Scientist: The target is the biotin carboxyl carrier protein of bacterial acetyl-CoA carboxylase: MVVPEDEAAQNASLIKSPMVGTFYRSPTPDAPPFIQVGSIVQPDTIVCILEAMKVMNEIKAGLHGKVTEILAENASPVEFGQPLFRLGPV

The starting nanobody is: EVQLVESGGGLVQAGGSLRLFCAASGFTVSGYYIAWLRQAPGKRREWVALISSDGNTYYADSVKDRFTISRDNAKNTVSLQMNSLKPEDTAIYFCARMTGDEYDLWGQGTQVTVSS

Where do they meet?

Colleague: On target strand residues Y24, I49, E51, M56 and E58, and nearby loops, including S26 to P32, F34 and K54. Numbering is sequential along each chain, not an antibody scheme. All structures and effects here come from prediction, with no binding measured.

Scientist: What does N56->I do, in the binder's CDR2?

Colleague: N56 packs against and hydrogen-bonds to target E58. The mutation is expected to reduce affinity. No reliable pose emerges, perhaps because isoleucine cannot hydrogen-bond to the carboxylate.

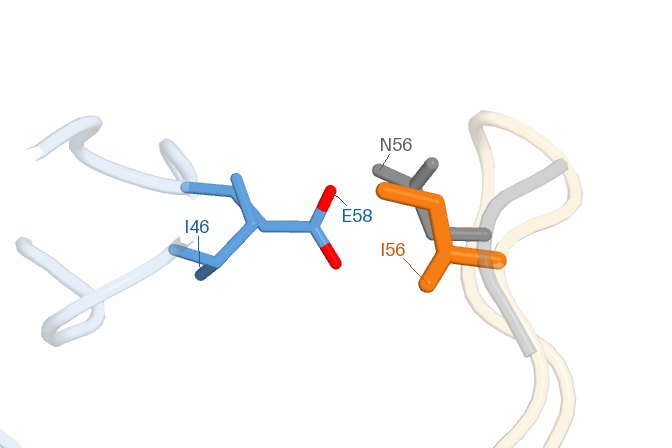
N56->I near target I46 and E58, with the old side chain gray, the new one orange and target residues blue. These views use one predicted model apiece and draw its polar contacts as dashes; some don't hold up in repeat predictions, and the text doesn't count them.

Scientist: And Y33->W, in CDR1?

Colleague: Y33 rests against target I49, M56 and E58. The variant is predicted to bind more tightly and becomes the running best. Tryptophan keeps those contacts and reaches target P27, so its larger ring probably covers more of this mostly nonpolar patch.

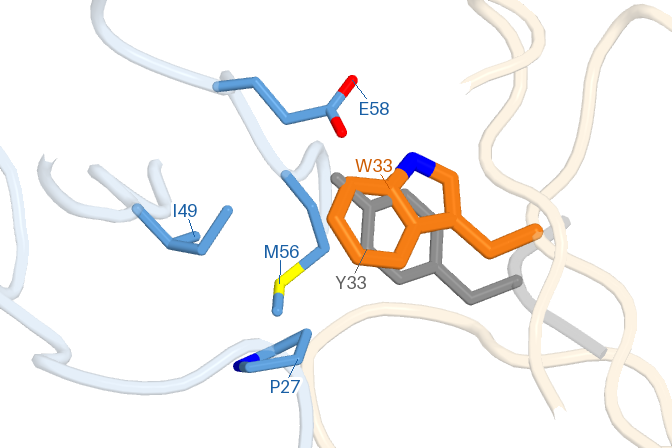
Y33->W with target P27, I49, M56 and E58.

Scientist: What about T99->E, in CDR3?

Colleague: T99 lies against target K54. Predicted binding is essentially unchanged, so threonine stays. Glutamate touches the same lysine but forms no salt bridge, despite the opposite charges.

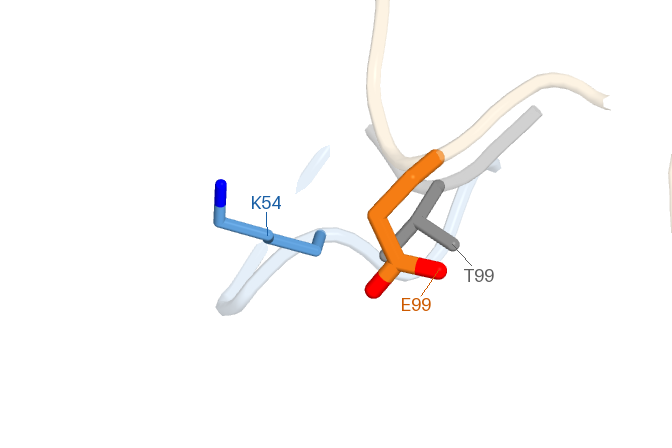
T99->E beside target K54.

Scientist: Suppose it comes paired, as M98->L + T99->E?

Colleague: M98 contacts target T28, and T99 target K54. This is expected to be a weaker binder. E99 still meets K54, but L98 only grazes target P27 and T28. Since T99->E alone is neutral, the branched leucine likely fits less well in this setting.

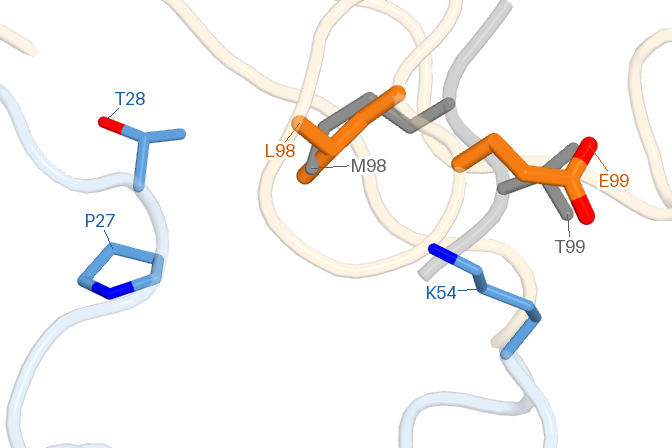
M98->L + T99->E with target P27, T28 and K54.

Scientist: What happens with Y58->A, in CDR2?

Colleague: Binder Y58 packs against target P27 and F34 and hydrogen-bonds to target E58. The mutation is predicted to destabilize the complex greatly, leaving no dependable pose. Alanine presumably replaces neither the ring nor the hydroxyl.

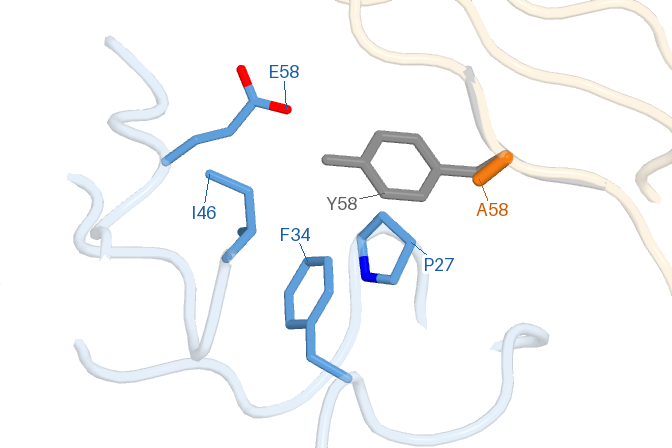
Y58->A laid onto the earlier design's pose, with target P27, F34, I46 and E58.

Scientist: And D54->A + T99->E + D101->Y?

Colleague: Binder D54 sits near the like-charged target E58, T99 meets target K54, and D101 now only brushes target Y24 and M56. Predicted binding is greatly improved, and all three enter the running best. Y101 lies across target Y24, S26 through P29, and M56, hydrogen-bonding to the S26 side chain and the S26 and T28 backbone. Binder Y103 gains packing on target T28, while A54 and E99 make little contact. The tyrosine's reach and the removal of repulsion are both plausible causes, but this step cannot separate them.

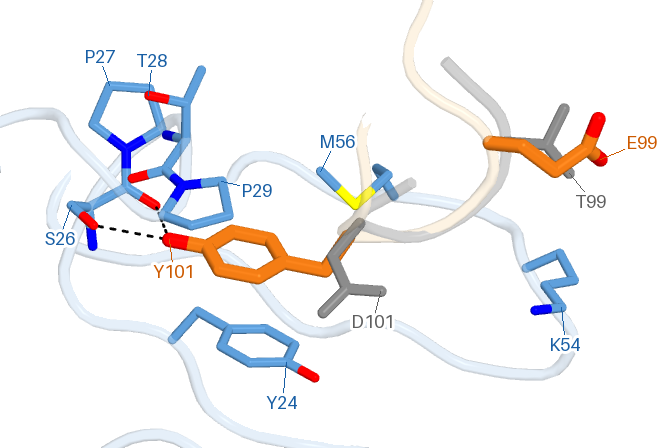
D101->Y and T99->E with target Y24, S26 to P29, K54 and M56.

Scientist: How does L50->Y + G100->Y + Y103->M fare?

Colleague: L50, in CDR2, contacts target P27 and T28. G100 skims target E51, K54 and M56, and Y103 touches target T28 and hydrogen-bonds to D30. The variant is predicted to bind far more weakly. Y100 meets K54, but Y50 keeps only P27, and M103 loses the hydrogen bond. Binder W33, Y58 and Y101 also shed contacts, suggesting that the added bulk disturbs the fit.

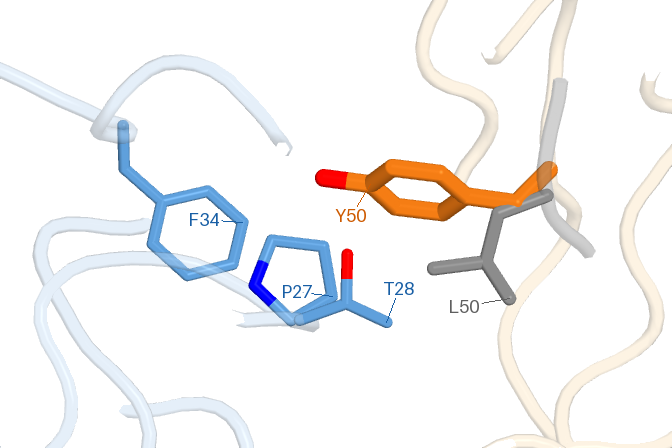
L50->Y with target P27, T28 and F34.

Scientist: What about S52->G + Y101->E?

Colleague: S52, in CDR2, hydrogen-bonds to target E58, and Y101 spans the target's S26 to P29 loop. The pair is expected to reduce affinity sharply. G52 has no lasting contact, and E101 retains only target Y24 and M56. Either lost attachment could be responsible.

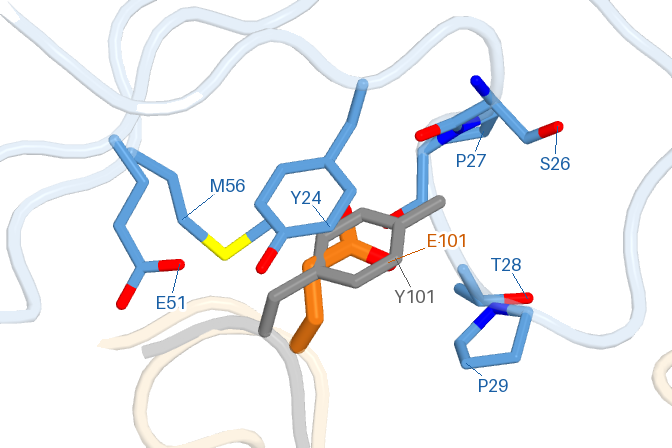
Y101->E with target Y24, S26 to P29, E51 and M56.

Scientist: And N56->R + Y101->S + Y103->H?

Colleague: The old residues hydrogen-bond to target E58, the S26 loop and D30, respectively. Predicted binding is greatly reduced. R56 touches target I46 and E58 but loses the hydrogen bond and approaches the like-charged target K60. S101 makes only glancing contacts, and H103 none that persist, so all three may contribute.

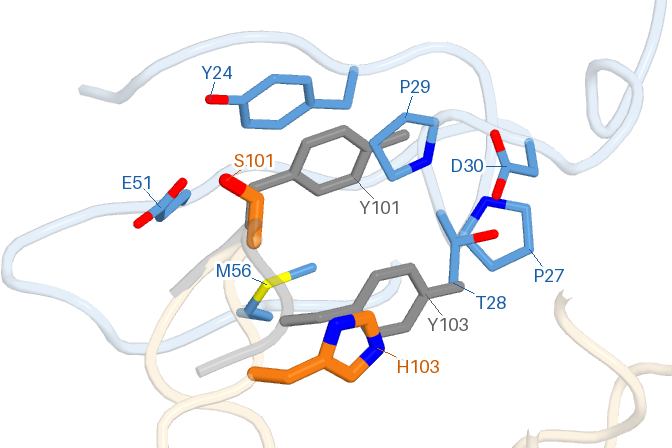
Y101->S and Y103->H with target Y24, P27 to D30, E51 and M56.

Scientist: What does G100->F + Y101->F do?

Colleague: G100 lightly touches target E51, K54 and M56, while Y101 packs and hydrogen-bonds along the target loop. This is expected to be a much weaker binder. F100 presses against E51 and K54. F101 contacts target Y24, P29, I49 and M56 but makes no hydrogen bonds. The missing hydroxyl, crowding at binder position 100, or both could explain it.

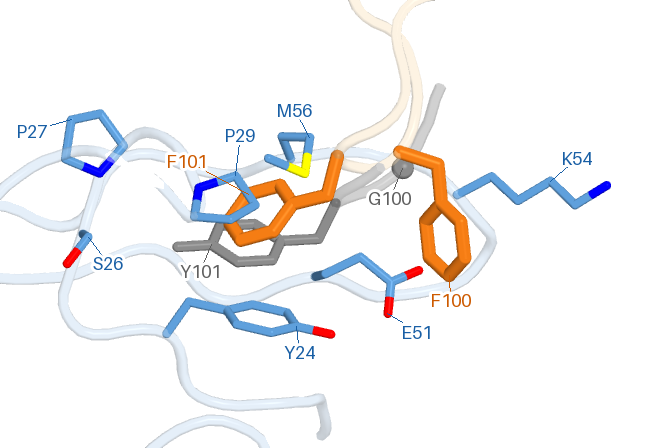
G100->F + Y101->F with target Y24, S26, P27, P29, E51, K54 and M56.

Scientist: And W33->Y + M98->E?

Colleague: W33 covers target P27, I49, M56 and E58, and M98 now meets target T28 and M56. Affinity is predicted to stay about level, so the running best stands. Y33 gives up P27, while E98 keeps its packing and adds a hydrogen bond to T28. A loss and a gain may cancel, though neighboring contacts shift too.

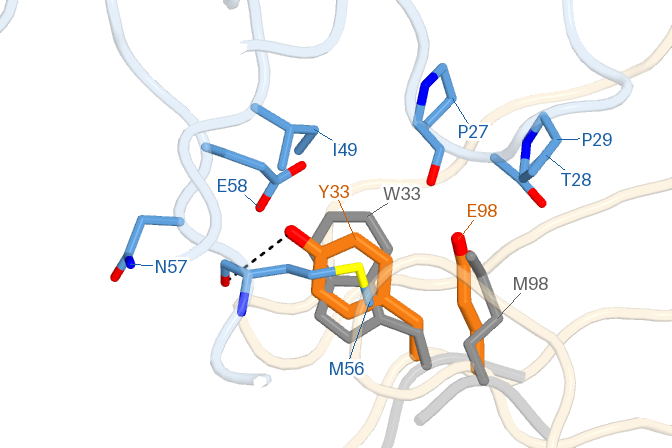
W33->Y + M98->E with target P27 to P29, I49 and M56 to E58.

Scientist: What about G100->Y alone?

Colleague: The glycine sits just within reach of target E51, K54 and M56. This mutation is predicted to destabilize the complex. Y100 packs against K54, but binder Y101 loses target P27 and binder Y103 loses target T28. A ring here probably nudges CDR3 out of position, consistent with both earlier steps that put one there.

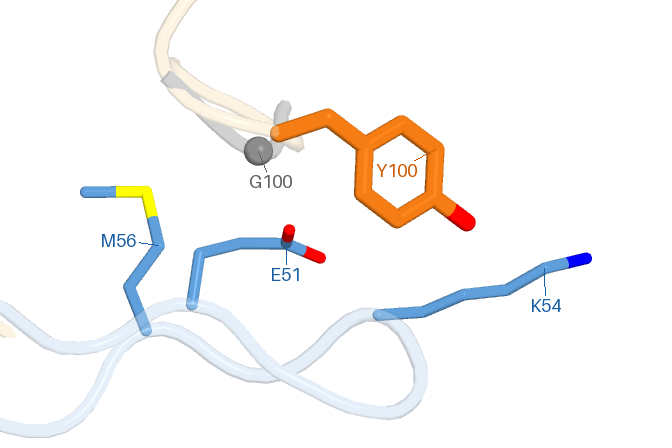
G100->Y with target E51, K54 and M56.

Scientist: How about Y58->G + M98->T + Y103->F?

Colleague: Y58 holds target P27, F34 and E58, M98 meets target T28 and M56, and Y103 meets target T28 and D30. A large drop in affinity is expected. G58 loses contact, T98 keeps very little, and F103 touches target T28 and P29 without the D30 hydrogen bond. Given Y58->A, losing that ring is a likely contributor.

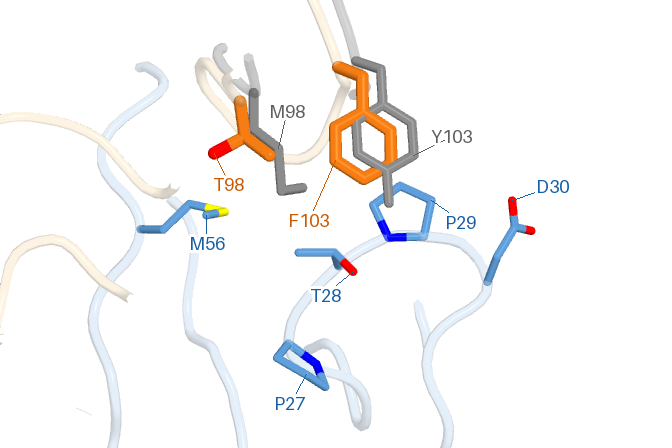
M98->T and Y103->F with target P27 to D30 and M56.

Scientist: And S52->R?

Colleague: S52 donates a hydrogen bond to target E58. The variant is predicted to bind much more weakly. Arginine forms a salt bridge with E58, but binder N56 loses its hold on that glutamate, and binder Y101 loses a hydrogen bond to target S26. The long side chain apparently displaces more than it supplies.

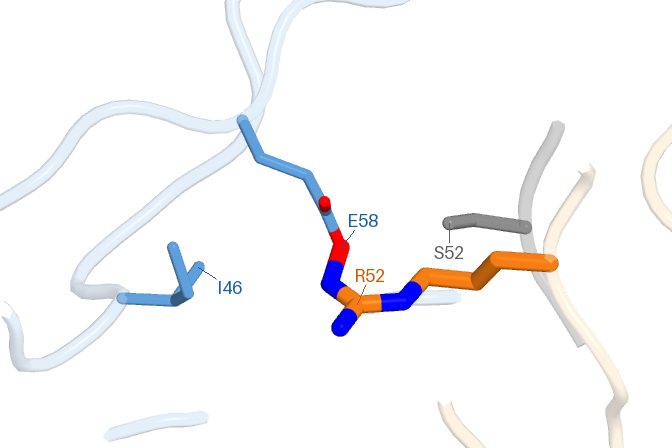
S52->R with target I46 and E58.

Scientist: What does M98->L + E102->K do?

Colleague: M98 rests on target T28 and M56, and E102, also in CDR3, has no persistent target contact. The pair is expected to enhance affinity, and both join the running best. L98 now keeps both contacts, unlike in its earlier setting, and K102 stays clear of the target. Framework W47 gains packing on target T28, while binder Y101 and Y103 lose some contacts. The contacts don't explain the gain, though a more positive binder might suit this acidic target.

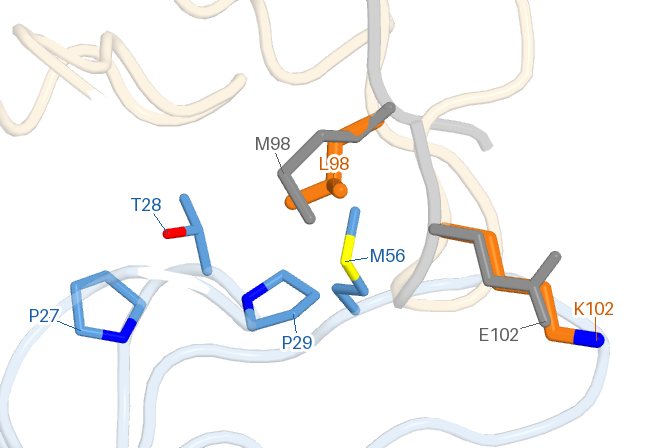
M98->L + E102->K with target P27 to P29 and M56.

Scientist: And Y101->D?

Colleague: Y101 packs against target Y24, S26, T28, P29 and M56, with two hydrogen bonds to the loop's backbone. Predicted binding is sharply reduced. Aspartate touches only Y24, and the hydrogen bonds from binder G100 to target K54 and binder Y103 to target D30 disappear. This lone mutation suggests that the tyrosine anchors CDR3.

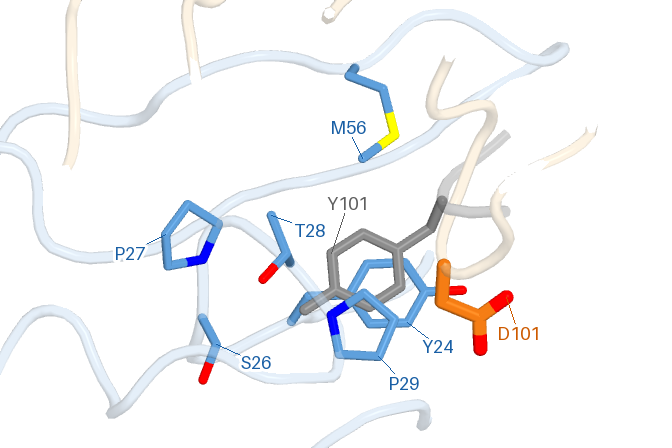
Y101->D with target Y24, S26 to P29 and M56.

Scientist: What about S52->N + Y101->R + Y103->H?

Colleague: The old residues hydrogen-bond to target E58, the loop's backbone and D30, respectively. This is expected to be a far weaker binder. N52 keeps its bond, and R101 packs and hydrogen-bonds along the loop, but H103 hardly reaches D30. Binder W47, L98 and G100 lose contacts too. The interface seems to loosen, with no single mutation clearly to blame.

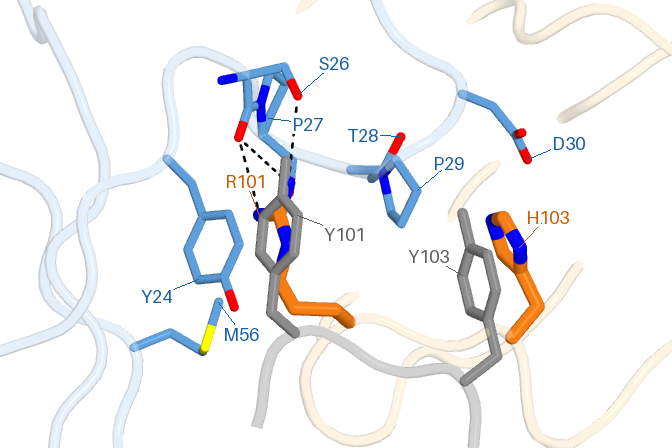
Y101->R and Y103->H with target Y24, S26 to D30 and M56.

Scientist: Which design comes out best overall?

Colleague: The one carrying Y33->W + D54->A + M98->L + T99->E + D101->Y + E102->K. It is predicted to bind far more tightly than the start, with a confidently modelled interface.

Its sequence is: EVQLVESGGGLVQAGGSLRLFCAASGFTVSGYWIAWLRQAPGKRREWVALISSAGNTYYADSVKDRFTISRDNAKNTVSLQMNSLKPEDTAIYFCARLEGYKYDLWGQGTQVTVSS

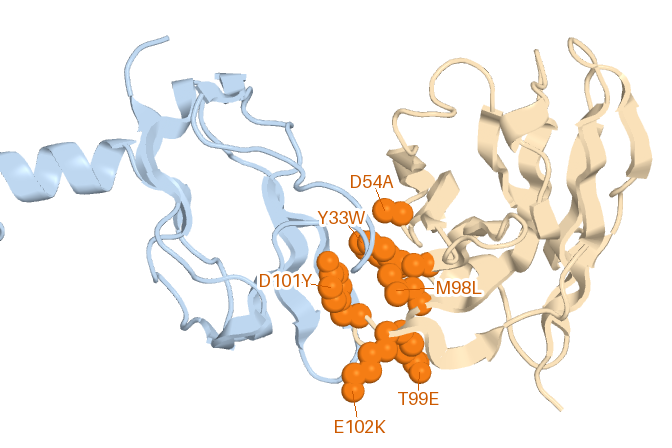
The final complex, with the target pale blue, the binder pale orange and side chains that differ from the start as orange spheres.

Scientist: So what does this target want from a binder?

Colleague: The predictions favor tyrosine at binder position 101, packing along the target's S26 to P29 loop and hydrogen-bonding to its backbone. They favor surrounding target E58 with neutral hydrogen-bond donors: binder S52, N56 and Y58, whose ring also covers target P27 and F34. An aromatic at binder position 33 suits target I49 and M56, with tryptophan ahead in the direct comparison. Binder W47, L50 and L98 supply packing around target T28, and binder Y103 reaches target D30.

They disfavor rings at binder position 100, arginine at 52, isoleucine at 56, and shrinking Y58 or Y101. Removing the acids at binder positions 54 and 102 may help, though neither change is isolated. A new salt bridge or contact is predicted to be a poor trade when it dislodges these anchors.